A binder to phage P2 GpU from Lachnoanaerobaculum faces a mixed chemical problem at this site. Where a helix ends and turns into a loop, small residues leave backbone groups open to hydrogen bonding, while nonpolar side chains and lysines lie close by. An antibody Fv has to accommodate all of these within one surface. The structures and binding effects described here all come from computational prediction, and none from experiment.

Target sequence: MAKIGNWGPYLKFETSDKRILTFNGFKRDFGIRTTLHQTIGSKPLVELLGSNLQSITFTIKVRATRGMSPKKLEKKLVNYMSAGVIAPLVIGRRNICSKAMITNVSESFGVVLQKGELLSAQFDVTMTEYR

Starting Fv: VH: QVQLQQSGPRLVRPSQTLSLTCAISGDSVSSSSAAWSWIRQSPSRGLEWLGRTYYYFRWFNYYAVSVKSRITVNPDTSRNQFTLQLNSVTPEDTALYYCARASRSEKLPFAFEYWGQGTLVTVSS VL: QSALTQPASVSGSPGQSITISCTGTSSDDDEMDYVSWYQQHPDKAPKVLLYDASKRASGVSSRFSGSKSGNTASLTISGLQAEDQADYHCSSLADKGKIVFGGGTKLTVL

In silico complex, binder last:
Amino acid sequence: MAKIGNWGPYLKFETSDKRILTFNGFKRDFGIRTTLHQTIGSKPLVELLGSNLQSITFTIKVRATRGMSPKKLEKKLVNYMSAGVIAPLVIGRRNICSKAMITNVSESFGVVLQKGELLSAQFDVTMTEYR
Amino acid sequence: QVQLQQSGPRLVRPSQTLSLTCAISGDSVSSSSAAWSWIRQSPSRGLEWLGRTYYYFRWFNYYAVSVKSRITVNPDTSRNQFTLQLNSVTPEDTALYYCARASRSEKLPFAFEYWGQGTLVTVSS
Amino acid sequence: QSALTQPASVSGSPGQSITISCTGTSSDDDEMDYVSWYQQHPDKAPKVLLYDASKRASGVSSRFSGSKSGNTASLTISGLQAEDQADYHCSSLADKGKIVFGGGTKLTVL
Repeated sequence: MAKIGNWGPYLKFETSDKRILTFNGFKRDFGIRTTLHQTIGSKPLVELLGSNLQSITFTIKVRATRGMSPKKLEKKLVNYMSAGVIAPLVIGRRNICSKAMITNVSESFGVVLQKGELLSAQFDVTMTEYR
Repeated sequence: QVQLQQSGPRLVRPSQTLSLTCAISGDSVSSSSAAWSWIRQSPSRGLEWLGRTYYYFRWFNYYAVSVKSRITVNPDTSRNQFTLQLNSVTPEDTALYYCARASRSEKLPFAFEYWGQGTLVTVSS
Repeated sequence: QSALTQPASVSGSPGQSITISCTGTSSDDDEMDYVSWYQQHPDKAPKVLLYDASKRASGVSSRFSGSKSGNTASLTISGLQAEDQADYHCSSLADKGKIVFGGGTKLTVL
């Protein structure tokens, strides 16, 4: 099946007839990093923290097999996020970000077997590039 | 070339706080491609990763479960260094302590390429 | 207790090849990720030899090679030399971004 992109060597975005992993919903957002400082008795002070912030979001749907499961994918994503891994993000042969890092992972449970074993899940992933 | 220079006391009494400093030259503690770790070595446990700090639009910290309730790793951008604080030490915390740098890029991921010289800390009354 | 199992010691004669194993826990969900190997001479900090199981760090002799299959990684030293006498440590990326080390292997060159 066709490869539609990758995040470094860590994630390969591809379609499969087995539908083990499905990647969709790629979205880019741009913003300026700011923070609010609370002040005594007045309006919050806004501080500009950096020039450019790019946020990339996408969805991974997974069904359990012998080689891949929701638990295995969760472990992998959380490991990359916790270790602060940065890598190029490529979608459709285009380099979207040169230094993308996973900054958020949200898991939605899908099919659960009678003994509580998770058969499928959805992961909403946010990657950030800061310049 | 990156160099890591450690400093701090070699003797700490039980229940006190162990505090060590790692000064960095040839790189910035806030480098977007680096993560800064503390690792200790003892005869009974070998090498043991304690925790890391790194900067990417904000500071992130991650600590080993075995010390999570007692450890803090603090960066200091003005002095270009990072510190280890380990509270409520016991003789089991006696070890040779190293600071180390790991790359966050795909070229050398999760490997500790640069190490400090090591500081032997004894916890004893 | 160490999460990665290494033999406590290995020995070999100059010119021989030796292999040091590093085995992770036996969980069906666990495969060792991003294995690194370090050489440590007495009274010195560890020095990275290999990363990502088989890639040599800069300046490391091609006599050092590595492989990984499933839950076991191996460091092979060919053409053994006296200066190879040292402690050897493996490491991997474990859950939640933790780095875990093996117990270490003392290599003696006879």

Binder residues carry the prefix H: or L: for the heavy or light chain, and target residues have none. Numbering is sequential along each chain. Each mutant is built on and compared with the template, the best design so far.

## H:Glu106 to Ala

In CDR-H3, H:Glu106 rests against Pro9. Shortening it to Ala is predicted to leave binding about the same, and the edit is not kept. The alanine still reaches Pro9 and also meets Tyr10, which suggests that the carboxylate contributes little here.

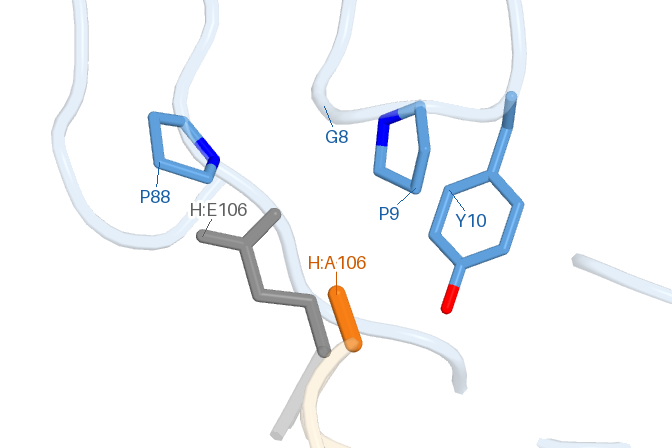
H:Glu106 to Ala near Pro9 and Tyr10, with the old side chain gray, the new one orange and target residues blue. In every panel, a dashed line is a polar contact in that particular model; the text goes by what most predictions agree on, which may be fewer bonds.

## L:Asp30 to Tyr

This edit puts tyrosine in place of L:Asp30, a CDR-L1 residue that forms a salt bridge with Lys75. The mutant is expected to bind about as well as the template, which stays. Tyrosine finds no lasting partner, and L:Asp95 stops packing against Lys75, so these interactions appear dispensable.

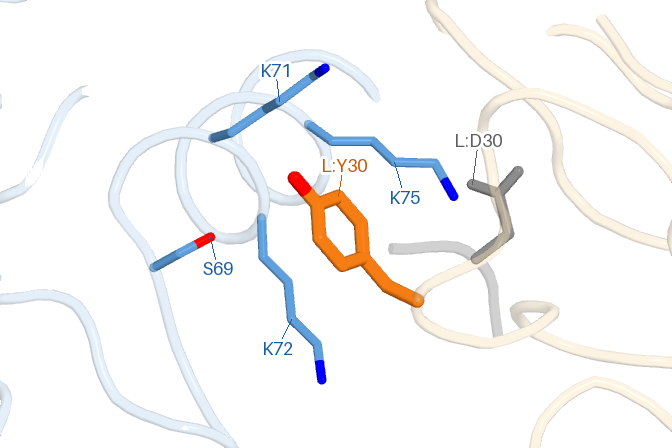
L:Asp30 to Tyr beside Lys71, Lys72 and Lys75.

## L:Lys96 to Asp

L:Lys96 in CDR-L3 hydrogen-bonds to Asn79 through its backbone. Reversing its charge with Asp has little predicted effect, and the template is unchanged. The bond survives, as suits a main-chain interaction. Elsewhere, L:Asp28 gains a salt bridge to Lys71, while L:Asp95 loses its packing against Lys75.

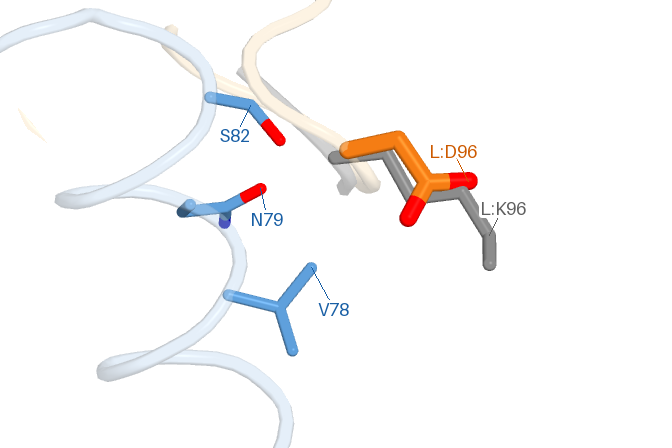
L:Lys96 to Asp with Val78, Asn79 and Ser82.

## H:Arg104 to Tyr

H:Arg104 in CDR-H3 lies against Gly84, hydrogen-bonds to its backbone and pairs main chain to main chain with Ile86. Replacing it with Tyr is predicted to weaken binding greatly, so arginine stays. The mutant cannot be placed reliably on the target. A plausible explanation is that a rigid phenol cannot reproduce the flexible reach and hydrogen-bond donors of arginine.

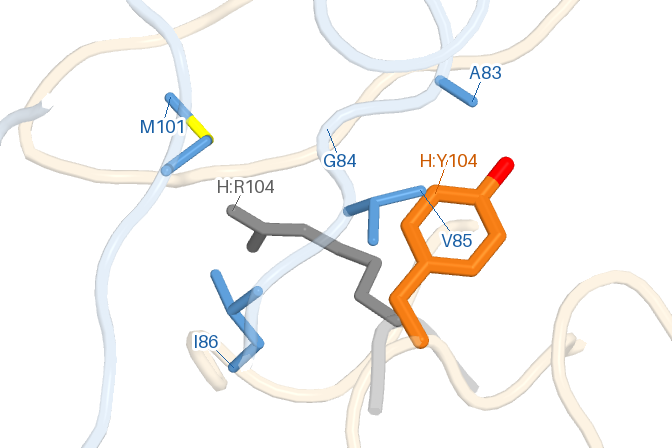
H:Arg104 to Tyr, laid onto the template's pose near Gly84, Val85 and Ile86.

## H:Tyr56 to Ala

H:Tyr56 in CDR-H2 contacts Ile86, Met101, Glu129 and Tyr130, and hydrogen-bonds to the backbones of Lys99 and Tyr130. Cutting it back to Ala leaves predicted binding roughly level, and the edit is set aside. Alanine retains only Met101 and Tyr130, while H:Phe57 loses Tyr130 and L:Asp30 its salt bridge. The contacts do not readily explain this tolerance, though the cost of burying tyrosine's hydroxyl may offset what its ring provides.

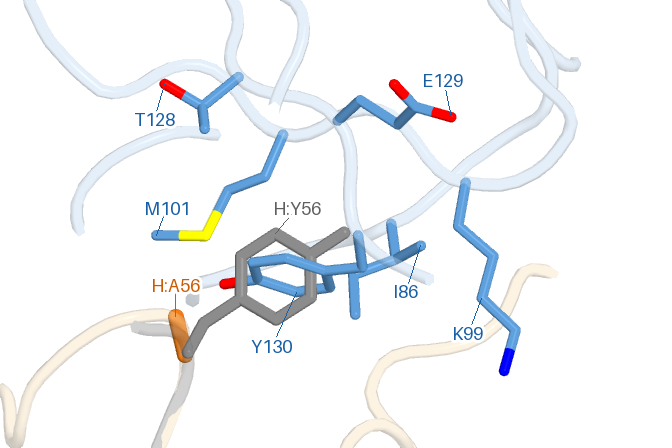
H:Tyr56 to Ala among Ile86, Lys99, Met101 and Tyr130.

## H:Arg52 to Val

Valine here replaces H:Arg52, the CDR-H2 residue that hydrogen-bonds to the backbone of Ser82. This mutant is expected to be a much weaker binder and is dropped. No dependable bound arrangement emerges, but valine is short and has no side-chain donor, so it probably leaves the end of the helix without an important partner.

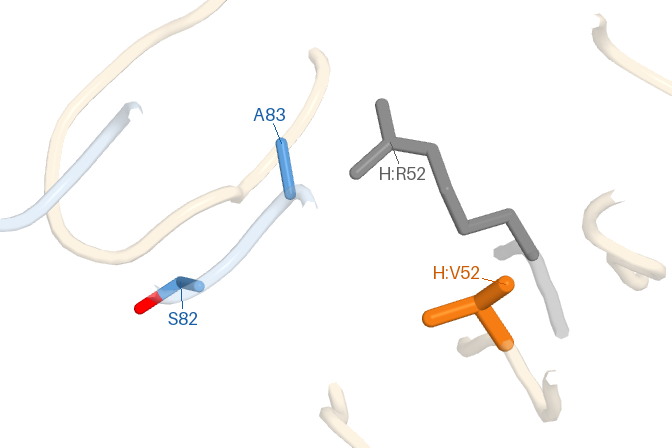
H:Arg52 to Val beside Ser82 and Ala83.

## H:Ser32 to Ile and H:Ser105 to Thr

H:Ser32 in CDR-H1, which hydrogen-bonds to Lys99, becomes Ile, while H:Ser105 in CDR-H3, which grazes Tyr10 and Ile86, becomes Thr. Together the edits are predicted to strengthen binding, and both enter the template.

Isoleucine lies against Lys99 and Tyr130, whereas threonine remains as marginal as the serine was. H:Tyr56 adds packing and a backbone hydrogen bond at Thr128, H:Phe110 reaches Tyr80, and H:Phe57 leaves Thr103. Nonpolar contact with the lysine's methylene groups and the tyrosine ring may underlie the gain, but neither edit is tested alone.

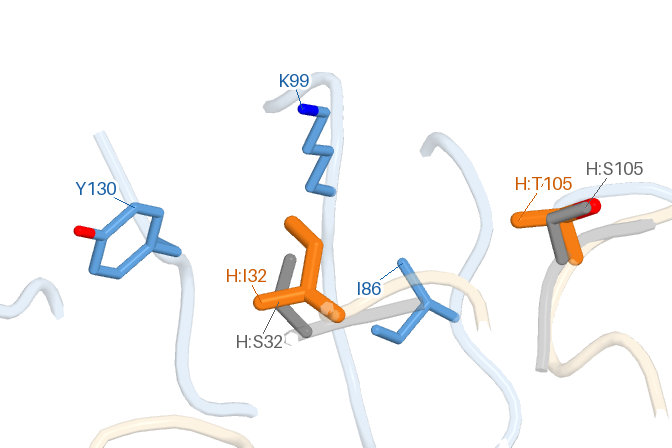
H:Ser32 to Ile and H:Ser105 to Thr, with Ile86, Lys99 and Tyr130.

## H:Arg104 to Phe and L:Lys96 to Gln

Phenylalanine replaces H:Arg104, which bonds to the backbones of Gly84 and Ile86, and glutamine replaces L:Lys96, whose main chain bonds to Asn79. The pair is predicted to weaken binding severely, and neither edit is retained. How the mutant would sit is uncertain. The arginine's loss is the likelier cause, given the earlier single edits at these positions, although this mutant cannot separate the two.

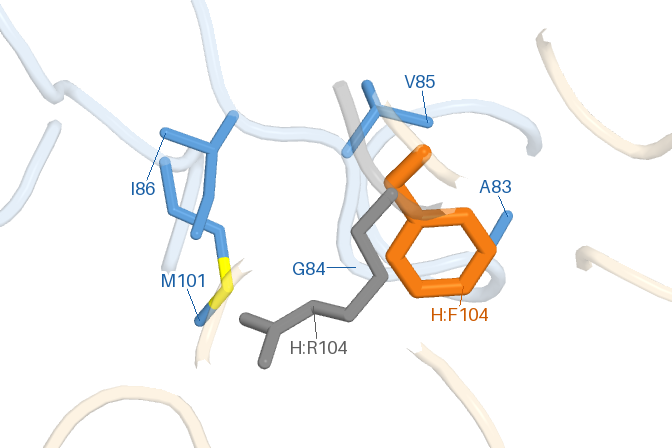
H:Arg104 to Phe, overlaid on the template's pose near Gly84 and Ile86.

## L:Asp30 to Leu

In the current template, L:Asp30 has no persistent contact with the target. With Leu there, the mutant is expected to be a weaker binder and is not adopted. Leucine also lacks a steady partner, and H:Tyr56 gains contact with Thr103. These contacts leave the decline unexplained, particularly as tyrosine is tolerated here in the starting design.

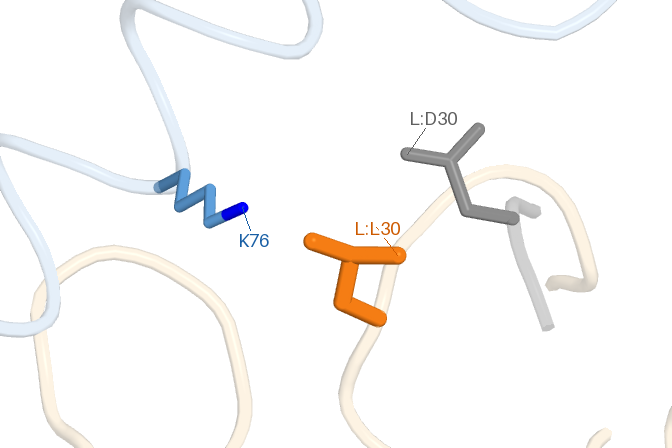
L:Asp30 to Leu near Lys76, with the template laid onto the mutant's pose.

## H:Pro109 to Ile

H:Pro109 in CDR-H3 only brushes Tyr10. Changing it to Ile is predicted to strengthen binding, and this mutant becomes the template. Isoleucine makes light contact with both Tyr10 and Val85. So small a difference hardly accounts for the gain, which may reflect better nonpolar coverage or a loop released from proline's backbone constraint.

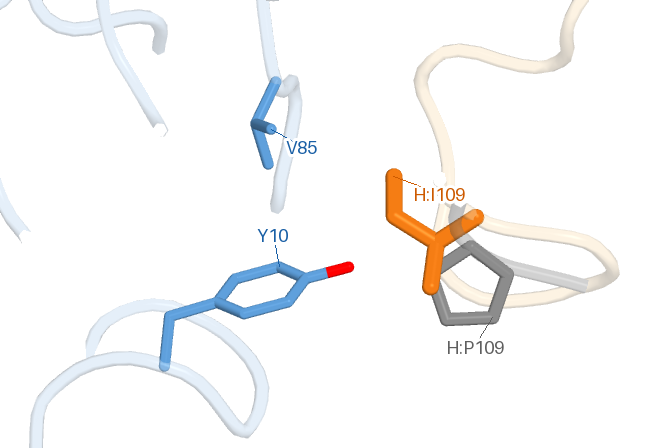
H:Pro109 to Ile beside Tyr10 and Val85.

## L:Asp29 to Gln

L:Asp29 in CDR-L1 sits just within reach of Lys71 and Lys72. Exchanging it for neutral Gln makes no appreciable difference to predicted binding, so the template stands. Glutamine holds no stable contact, and L:Asp95 no longer rests against Lys75. The charge is probably too peripheral to matter much.

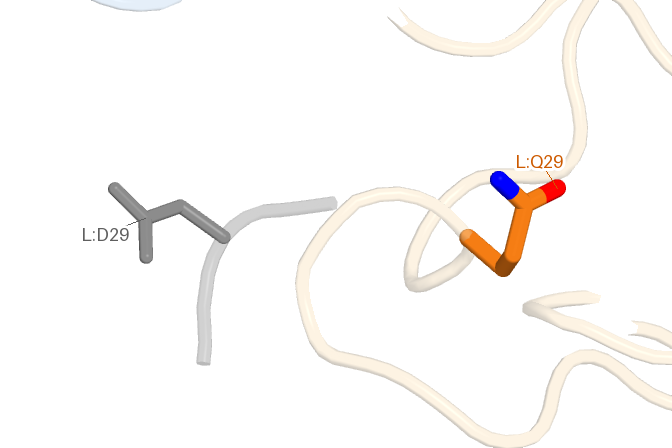
L:Asp29 to Gln, with no target residue near enough to be drawn.

## H:Tyr54 to Arg

H:Tyr54 in CDR-H2 covers Ser82, Ala83, Gly84 and Met101 and hydrogen-bonds to the backbone of Met81. An edit to Arg is predicted to weaken binding and is not carried forward. Arginine bonds to the Ser82 backbone but packs only against Gly84. H:Arg52 also loses its packing with Ala83, H:Phe57 with Leu53, and H:Arg104 with Gly84. A broad ring seems to fit these small residues better than a flexible chain does.

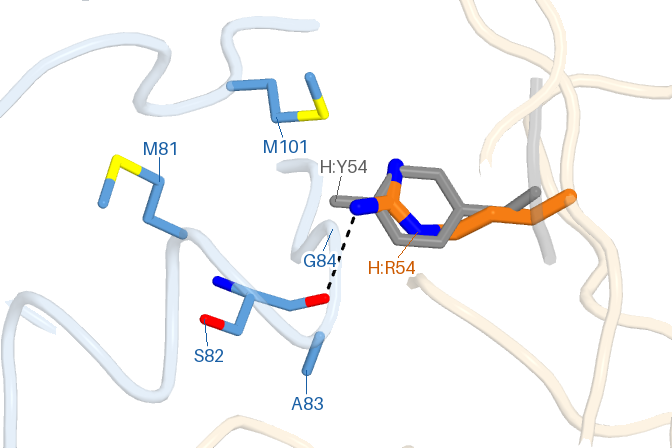
H:Tyr54 to Arg with Met81, Ser82, Gly84 and Met101.

## H:Tyr56 to Leu

H:Tyr56 now contacts Ile86, Met101, Thr128 and Tyr130, with hydrogen bonds to the backbones of Lys99, Thr128 and Tyr130. The Leu mutant is expected to be a weaker binder, leaving the template as it is. Leucine keeps only Met101 and Tyr130, and H:Phe57 trades Tyr130 for Thr103. Reduced coverage may be responsible, yet the smaller alanine is tolerated in the starting design, so the ring's value may depend on the intervening edits.

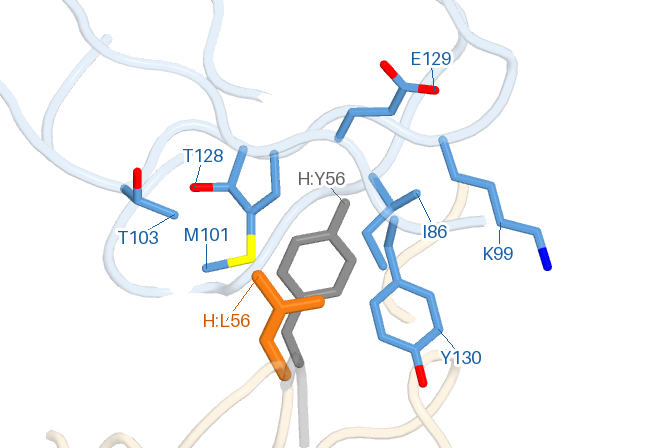
H:Tyr56 to Leu among Ile86, Met101, Thr128 and Tyr130.

## H:Tyr56 to Phe

Phenylalanine removes just the hydroxyl from H:Tyr56, whose ring lies among Ile86, Met101, Thr128 and Tyr130. The edit is predicted to strengthen binding and joins the template. The hydrogen bonds to the target backbone disappear, but the ring keeps its packing partners and adds Thr103. Those bonds apparently do not repay the cost of stripping water from the hydroxyl, a reading that also fits the neutral alanine result.

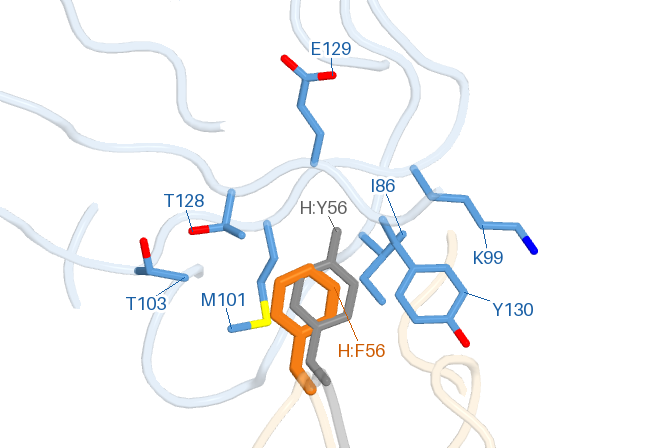
H:Tyr56 to Phe with Ile86, Met101, Thr103, Thr128 and Tyr130.

## H:Tyr54 to Ile and H:Phe56 to Ile

Isoleucine replaces both H:Tyr54, which spans Met81 to Gly84 and touches Met101, and H:Phe56, which covers the patch around Met101 and Tyr130. A far weaker binder is expected, and both rings stay. H:Ile54 merely skims Ser82 to Gly84, H:Ile56 holds only Met101, and H:Phe60 loses that methionine. New light-chain contacts with Tyr10 and Lys75 do not make up the difference. Branched side chains probably cannot cover the same area as rings, although each edit's share is unknown.

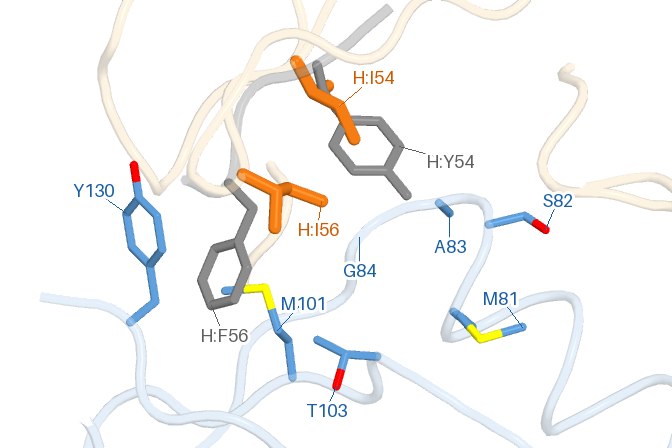
H:Tyr54 to Ile and H:Phe56 to Ile near Ser82, Gly84, Met101 and Tyr130.

## L:Glu31 to Phe

L:Glu31 in CDR-L1 makes glancing contact with Lys75. Substituting Phe is predicted to weaken binding, so glutamate remains. The ring settles against Lys75 and Asn79, and other contacts form, including a salt bridge from L:Asp30 to Lys72. However, H:Glu106 loses its packing with Pro9, and L:Tyr34 with Tyr80. These losses, or the removal of an acid near the lysines, may outweigh the gains, but the contacts give no clear answer.

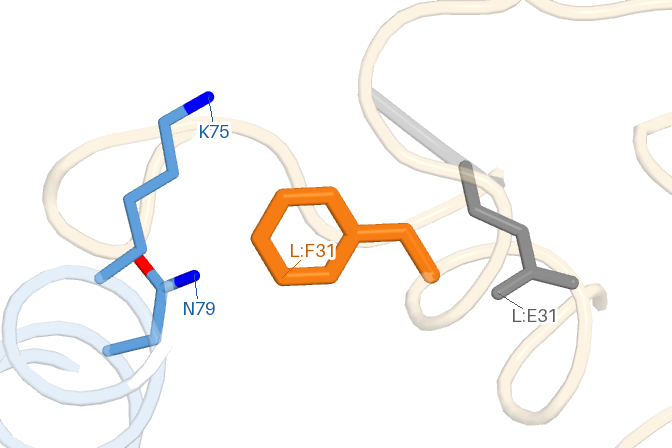
L:Glu31 to Phe beside Lys75 and Asn79, with the template laid onto the mutant's pose.

## What the predictions favor

The best design overall carries H:Ser32 to Ile, H:Tyr56 to Phe, H:Ser105 to Thr and H:Pro109 to Ile. It is expected to be a much stronger binder than the starting Fv, and its interface is modelled with moderate confidence.

Its sequence: VH: QVQLQQSGPRLVRPSQTLSLTCAISGDSVSSISAAWSWIRQSPSRGLEWLGRTYYFFRWFNYYAVSVKSRITVNPDTSRNQFTLQLNSVTPEDTALYYCARASRTEKLIFAFEYWGQGTLVTVSS VL: QSALTQPASVSGSPGQSITISCTGTSSDDDEMDYVSWYQQHPDKAPKVLLYDASKRASGVSSRFSGSKSGNTASLTISGLQAEDQADYHCSSLADKGKIVFGGGTKLTVL

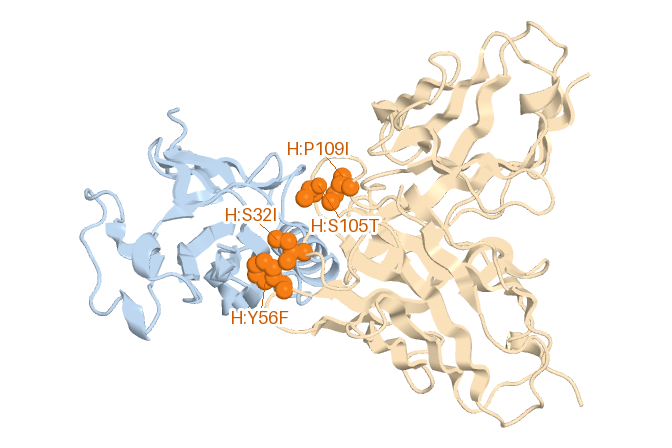
The whole complex, with the target pale blue, the binder pale orange and side chains that differ from the start as orange spheres.

The predictions favor a heavy chain that meets the target backbone from Met81 to Ile86 with hydrogen-bond donors: arginine at H:52 and H:104, and tyrosine at H:54. Beside these, they favor nonpolar packing, with phenylalanine at H:56 over Met101 and Tyr130, and isoleucine at H:109 near Tyr10 and Val85. Isoleucine at H:32 is supported only together with threonine at H:105. The light chain holds Asn79 largely through the CDR-L3 backbone, and L:29, L:96 and H:106 each tolerate a change of charge.

The edits to avoid, by the same predictions, are valine or aromatic rings in place of the respective arginines, arginine at H:54, branched aliphatic side chains in place of the H:54 and H:56 rings, leucine at L:30 and phenylalanine at L:31. Added hydrophobicity appears to suit this site only where the polar anchors at the end of the helix remain intact.